# Designing a nanobody against a DUF6878 protein

The target is a DUF6878 domain-containing protein from Rhodobacterales.

Target sequence: MDLSDINTRMEQMARERKEQLKAVRTTMLGVLREAGVTQIEASYDGYGDSGNVNDVIIKPKGSKLNAEQDKRLKDFLWDVPYSLHPGFEINEGGYGEVIWDVLEDKIDVSHVARFVDTDHYDHEDV

Starting nanobody, numbered sequentially along the chain: EVQLVESGGGVVQPGGSLRLSCVASRIEFGLGNMAWYRQTPGNQRDWLATISSLGLTFYADSVKGRFTVSRDNAKNTVYLQMNSLRPEDTALYYCRDPRNGYWGQGTLVTVSS

Here is the predicted structure of the unmutated complex.
Amino acid sequence: MDLSDINTRMEQMARERKEQLKAVRTTMLGVLREAGVTQIEASYDGYGDSGNVNDVIIKPKGSKLNAEQDKRLKDFLWDVPYSLHPGFEINEGGYGEVIWDVLEDKIDVSHVARFVDTDHYDHEDV
Amino acid sequence: EVQLVESGGGVVQPGGSLRLSCVASRIEFGLGNMAWYRQTPGNQRDWLATISSLGLTFYADSVKGRFTVSRDNAKNTVYLQMNSLRPEDTALYYCRDPRNGYWGQGTLVTVSS
């Protein structure tokens, strides 16, 4: 298998990932709209080889999802930034926010990747 | 509370193949996202591959084309098929949910002639 064949297969896999994620999004959107949800805000953080979706805010307050729906929502909210930056939880990691405008069906992701930089100092004849 | 056990490691010659397994217990609502990592002494862990609860797969550049991640939800098991193994693939291999997992003991893969 040469590099051209590998690149073609990777591009196909990327398209398939987008389509599957879109299908989940469509299903979840229906659930959210039926529950009267207008917006979802969530933060996520990955560091030290581990991560989570935190601080999920569902608007308006009092919108009710059952336990299974809540888990599926959190899985989706993780999978969105993860599909953009796979493996972002490792080492210095990254973090960000997902904002889903349910009425307009618009998802925005703001992702921050961390890295290590160094400063160099020389001291002679101390 | 999910418990994860890696297995299938061993000694193999360069160019050989191994299949690793990751079995989960004490899970609710089935397996979530599962990822494979590896580590050599004195180094940070490397992420290798992830399979989502939906079956979506992601691979690090270093293993694309050689490693394949898959899942069997009925057995609460995730697999890592490793082909065309090289000496630099020698490491402890771990599986874990990127969101909620604790590190287990791992399974050792040694690639040597």
């Amino acid at each position: 298998m040469d590099l051209s064949d590998i690149n073609t297969r990777m591009e196909q896999m990327a398209r398939e990932r987008k389509e599957q994620l879109k299908a989940v999004r469509t299903t979840m959107l229906g659930v959210l709209r039926e529950a009267g949800v207008t917006q979802i805000e969530a933060s996520y953080d990955g560091y030290g080889d581990s991560g989570n979706v935190n601080d999920v805010i569902i608007k308006p307050k009092g919108s009710k999802l059952n336990a299974e729906q809540d888990k599926r929502l959190k899985d989706f909210l993780w999978d969105v930034p993860y599909s953009l930056h796979p493996g972002f939880e490792i080492n210095e990691g990254g973090y960000g926010e997902v904002i889903w405008d349910v009425l307009e069906d618009k998802i925005d992701v703001s992702h921050v990747a961390r890295f290590v930089d160094t400063d160099h100092y020389d001291h002679e004849d101390v | 509370e999910v418990q994860l056990v890696e297995s299938g490691g061993g000694v193999v010659q360069p160019g050989g193949s191994l299949r690793l397994s990751c079995v989960a217990s004490r899970i609710e609502f089935g397996l979530g996202n599962m990822a494979w990592y590896r580590q050599t002494p004195g180094n940070q862990r490397d992420w290798l591959a992830t399979i989502s609860s939906l079956g979506l797969t992601f691979y690090a550049d270093s293993v694309k084309g050689r490693f394949t991640v898959s899942r069997d939800n009925a057995k609460n098991t995730v697999y890592l098929q490793m082909n065309s193994l090289r000496p630099e693939d020698t490491a402890l291999y771990y599986c874990r949910d990127p969101r909620n997992g604790y590190w287990g003991q791992g399974t050792l893969v040694t690639v040597s002639s």

All structures and binding effects here are computed, and only experiments could confirm them.

## Around the CDR3 loop

Does changing the binder's Arg99 to Glu reduce its predicted affinity? Yes, it does. Arg99, in CDR3, rests against the target's Gly51 and Trp78 and forms a salt bridge with its Asp75. Glutamate reverses the charge, probably turning attraction into repulsion, and the variant has no reliable binding pose.

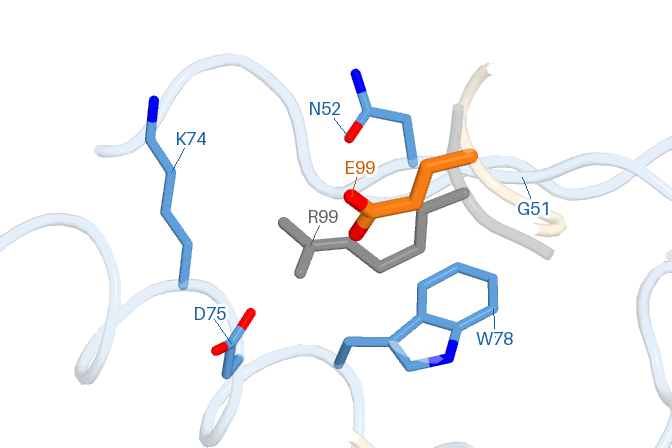
Arg99 to Glu near the target's Gly51, Asp75 and Trp78, with the old side chain gray, the new one orange and target residues blue. Here and below, any dashes link polar atoms that lie close in one sampled model; the discussion ignores those that don't recur across predictions.

True or false: the binder's Pro98 to His variant is predicted to bind less tightly than the working design, still the starting sequence. False; binding looks roughly equal, and Pro98 stays. Both residues make a backbone hydrogen bond with the target's Gly51 and lie against its Glu89. Histidine also hydrogen-bonds to Glu89 and touches the target's Tyr82, but the binder's Arg99 loses its salt bridge, so gains and losses may cancel.

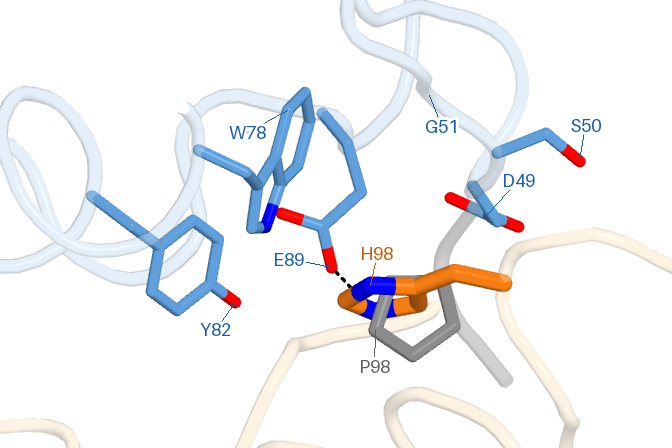
Pro98 to His beside the target's Gly51, Tyr82 and Glu89.

Is the binder's Pro98 to Asp variant worth synthesizing for tighter binding? No, it is predicted to bind worse. Proline's contacts give way to an uncertain pose. The likely difficulty is a carboxylate placed near the target's acidic Asp49 and Glu89.

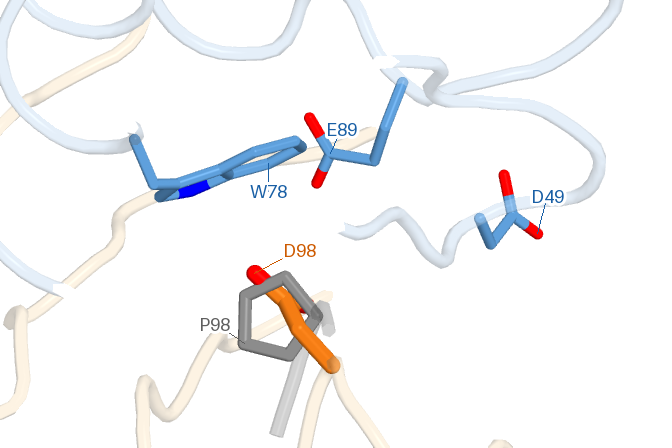
Pro98 to Asp with the target's Asp49, Trp78 and Glu89.

Do Leu54 to Tyr and Pro98 to Glu together lower the binder's computed affinity? Yes, they lower it. Leu54, in CDR2, originally touches the target's Val24, but this variant finds no dependable pose. Tyrosine may be too bulky, or glutamate may be repelled by the target's Glu89; the pairing cannot tell us which.

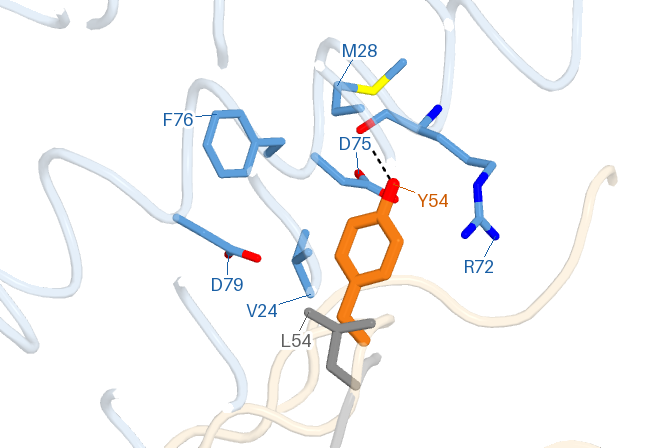
Leu54 to Tyr among the target's Val24, Arg72, Asp75 and Phe76.

## CDR1 and CDR2 along the target's helices

True or false: changing the binder's Phe29 to Gln weakens modelled binding. False; it strengthens it, and Gln29 enters the working design. Phe29, in CDR1, leans on the target's Lys71, whereas glutamine makes no lasting contact. The binder's Arg99 gains a backbone hydrogen bond with the target's Gly51, so the benefit may be indirect, arising from how the loops settle.

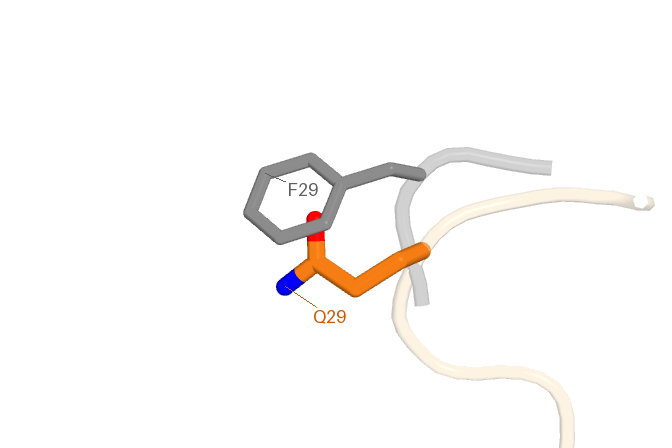
Phe29 to Gln, with the old binder laid onto the new pose and no target residue close enough to draw.

Would the binder's Ser53 to Arg variant be worth making? No, its predicted binding is weaker. Arginine replaces this CDR2 serine's hydrogen bond to the target's Asp75 with salt bridges to Asp75 and Asp79. However, the binder's Ser52 loses its bond to Asp79, and its Leu54 loses touch with Asp75. The long side chain seems to disturb its neighbors more than the charge pairing repays.

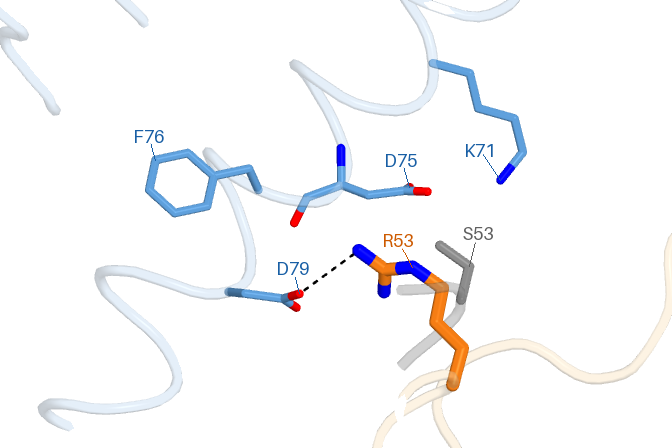
Ser53 to Arg facing the target's Asp75 and Asp79.

Do Leu56 to Val and Pro98 to Glu reduce the binder's expected affinity? Yes, sharply. Leu56, in CDR2, fits against the target's Gln20, Leu21 and Asp79, and the shorter valine might not reach them. No credible pose emerges, but with an acid again at position 98, valine cannot be singled out.

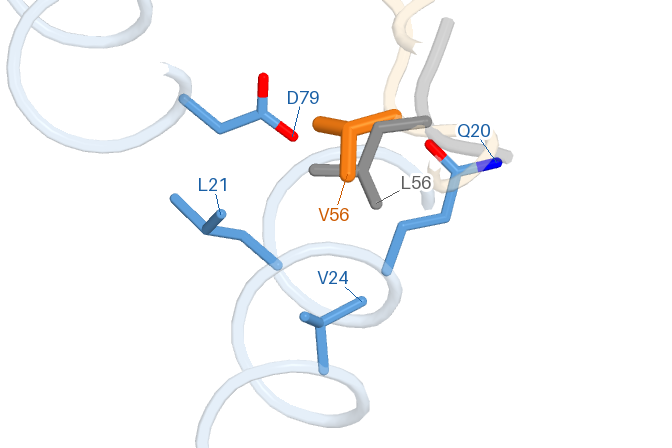
Leu56 to Val near the target's Gln20, Leu21, Val24 and Asp79.

## CDR3 beside Asp49 and Glu89 of the target

True or false: the binder's Pro98 to Lys variant has lower predicted affinity than the working design. True, and by a wide margin. Lysine might seem a natural partner for the target's Glu89, which proline touches, yet the model finds no convincing pose. Since aspartate also fares badly, this site may tolerate a full charge of either sign poorly.

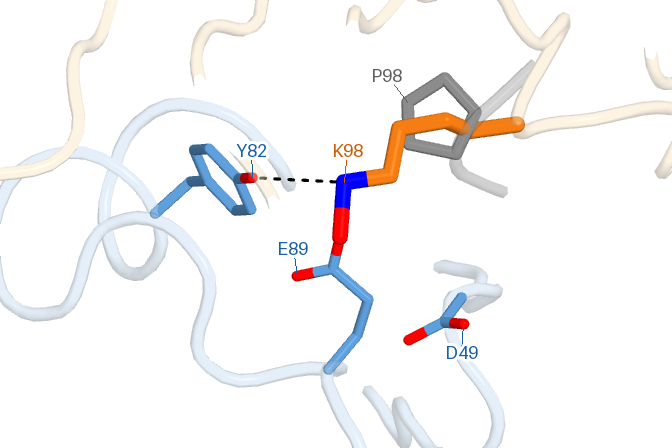
Pro98 to Lys with the target's Asp49, Tyr82 and Glu89.

Does the binder's Arg96 to Tyr variant merit synthesis? No, it is expected to bind far worse. Arg96 lies against the target's Asp49 and hydrogen-bonds to its backbone. Tyrosine leaves the pose unresolved, plausibly because a rigid, neutral ring cannot match arginine's flexible reach and positive charge beside this acidic loop.

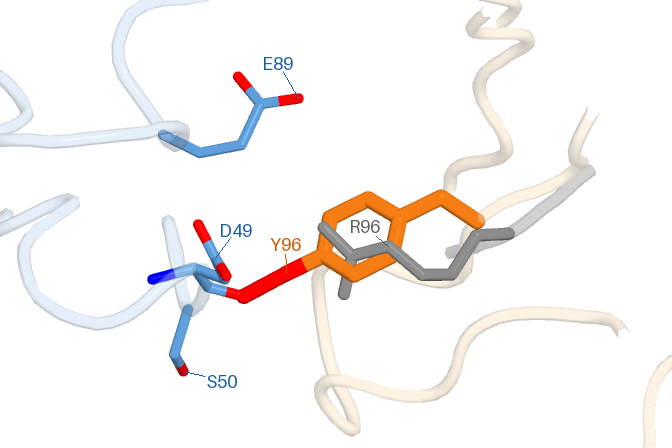
Arg96 to Tyr near the target's Asp49, Ser50 and Glu89.

## The CDR2 face and neighboring CDR1

Do Ser52 to Gly and Leu54 to Gln cost the binder predicted affinity? Yes, they do. Ser52 hydrogen-bonds to the target's Asp79, while Leu54 nestles among its Val24, Arg72, Asp75 and Phe76. Glycine keeps no stable contact, glutamine only grazes the target's Gln20 and Val24, and the binder's Ser53 loses its bond to Asp75. Either substitution could be responsible for loosening this loop.

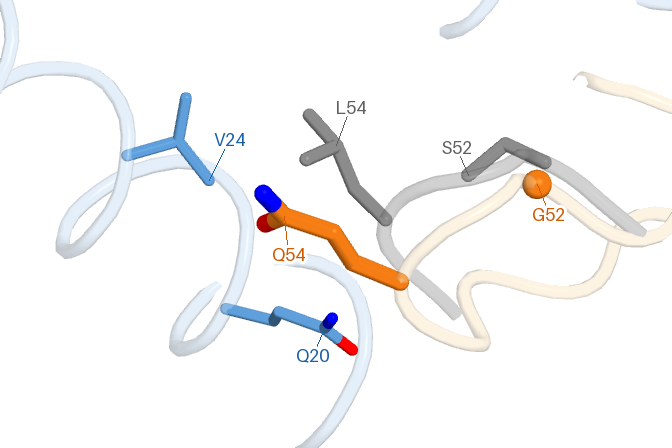
Ser52 to Gly and Leu54 to Gln near the target's Gln20 and Val24, with the old binder laid onto the new pose.

True or false: changing the binder's Phe58 to Tyr loosens computed binding. False; it tightens it greatly, and Tyr58 joins the working design. The CDR2 ring keeps its contacts with the target's Arg17, Tyr82, Ser83 and Pro86, and the added hydroxyl hydrogen-bonds to its Asp79. The binder's Asn33 and Pro98 also come to touch the target's Trp78. Gaining a polar bond without sacrificing packing probably explains the improvement.

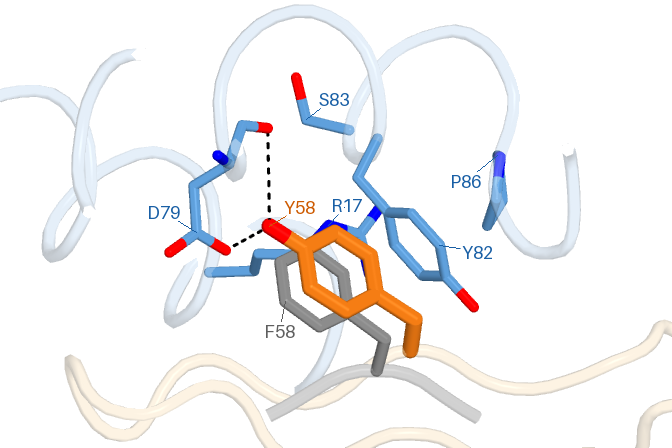
Phe58 to Tyr among the target's Arg17, Asp79, Tyr82, Ser83 and Pro86.

Is the binder's Asn33 to Arg variant worth synthesizing? Probably not; predicted binding looks unchanged, so the working design stands. This CDR1 position keeps touching the target's Trp78, and arginine adds a hydrogen bond to the backbone of its Gly51. Meanwhile the binder's framework Tyr37 trades the target's Glu89 and Ile90 for Asp49, losing a hydrogen bond, which may offset the gain.

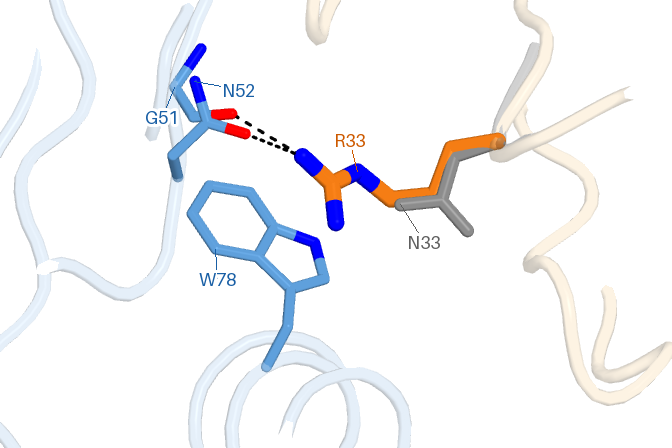
Asn33 to Arg beside the target's Gly51, Asn52 and Trp78.

Does combining Asn33 to Arg with Thr57 to Pro reduce the binder's modelled affinity? No, it raises it, and both substitutions are kept. Arg33 makes the same contacts as it does alone, so proline appears to make the difference, at least in this pairing. Thr57 only brushes the target's Arg17, and proline only brushes Arg17 and Gln20, so these contacts explain little. Proline may instead stiffen CDR2 in a useful shape.

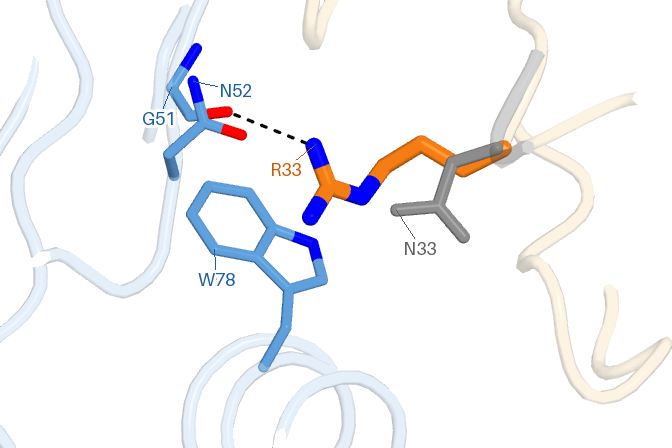
Asn33 to Arg in the double variant, with the target's Gly51, Asn52 and Trp78.

True or false: the binder's Tyr59 to Val variant is expected to bind less tightly than the working design. True. Tyr59, at the end of CDR2, rests on the target's Met13, which valine scarcely reaches. The binder's Thr68 picks up contact with Met13, but apparently cannot replace the broad aromatic surface.

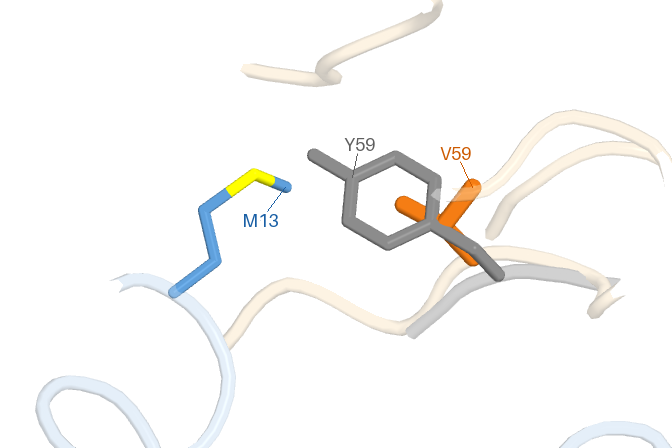
Tyr59 to Val next to the target's Met13.

Should the binder's Tyr58 to Asp variant be made in pursuit of tighter binding? No, its predicted binding is much worse, with no trustworthy pose. Aspartate removes the ring that spans the target's Arg17, Tyr82, Ser83 and Pro86. It also puts a negative charge near the target's Asp79, tyrosine's hydrogen-bond partner, and both effects probably hurt.

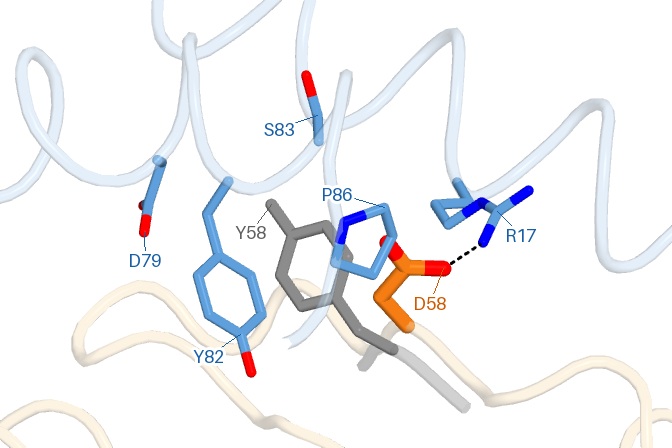
Tyr58 to Asp with the target's Arg17, Asp79, Tyr82, Ser83 and Pro86.

## Contacts from CDR3 and CDR2

Do Pro98 to Ile and Arg99 to Asn lower the binder's predicted affinity? No, they raise it, and both pass into the working design. Isoleucine preserves the backbone bond with the target's Gly51, adds one to its Ser50 and sits against Ser50 and Glu89. Unlike proline, it offers a backbone NH. Asn99 retains the backbone hydrogen bond that Arg99 now makes to the target's Asn52, suggesting that a positive charge is dispensable here. The new contacts center on isoleucine, though neither substitution is tested alone.

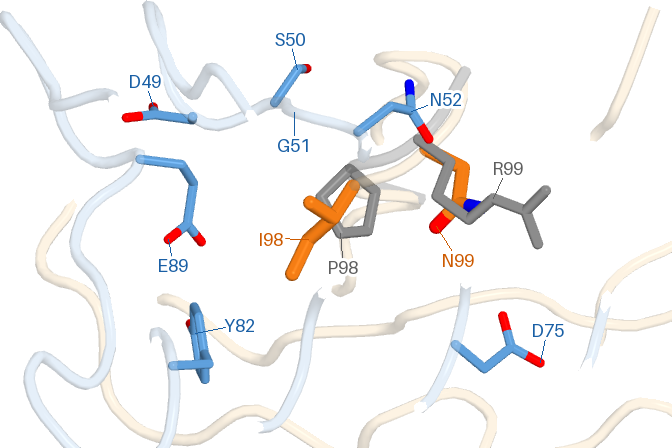
Pro98 to Ile and Arg99 to Asn near the target's Ser50, Gly51, Asn52 and Glu89.

True or false: changing the binder's Leu54 to Glu weakens computed binding. True, and severely. Leucine is cradled by the target's Val24, Arg72, Asp75, Phe76 and Asp79, whereas glutamate makes only a salt bridge with Arg72. The binder's Arg33 also loses its bonds to the target's Gly51 and Asn52. An ion pair seems a poor exchange for hydrophobic packing, especially with aspartates nearby.

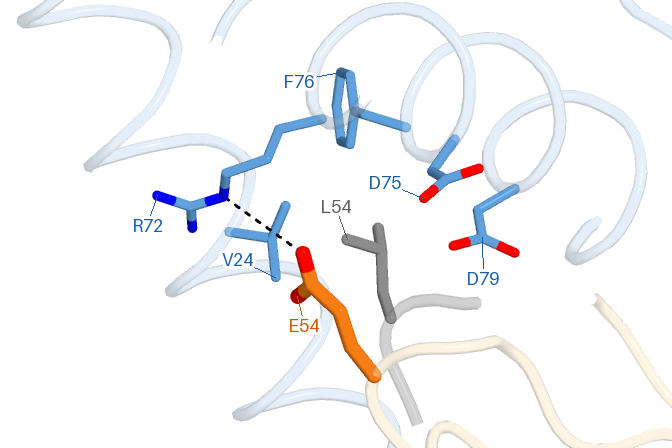
Leu54 to Glu among the target's Val24, Arg72, Asp75, Phe76 and Asp79.

## The whole interface

The best design carries Phe29 to Gln, Asn33 to Arg, Thr57 to Pro, Phe58 to Tyr, Pro98 to Ile and Arg99 to Asn. It has a confidently modelled interface and is predicted to bind far better than the starting nanobody.

Final sequence: EVQLVESGGGVVQPGGSLRLSCVASRIEQGLGRMAWYRQTPGNQRDWLATISSLGLPYYADSVKGRFTVSRDNAKNTVYLQMNSLRPEDTALYYCRDINNGYWGQGTLVTVSS

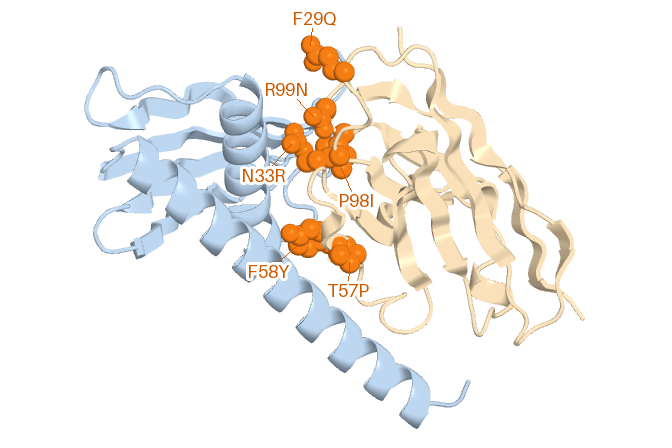
The final complex, with the target pale blue, the binder pale orange and side chains that differ from the start as orange spheres.

Along the target's helices, the predictions favor a closely packed CDR2. Binder position 58 wants tyrosine, with its ring against the target's Tyr82 and Pro86 and its hydroxyl at Asp79. Leucine suits position 54, beside the target's Val24 and Phe76, and Tyr59 covers its Met13. Small serines at 52 and 53 and leucine at 56 are best retained, although 52 and 56 are changed only in pairs. Pro57 helps alongside Arg33, and polar Gln29 is preferred to phenylalanine.

At the target's Gly48 to Asn52 stretch, the predictions favor hydrogen bonds from the binder's Arg96 and from the backbone of an uncharged Ile98 and Asn99 pair. They disfavor acids at binder positions 54, 58, 98 and 99, and also Lys98 and Arg53, despite the acidic surface. On this target, new polar bonds appear most useful when the surrounding packing survives.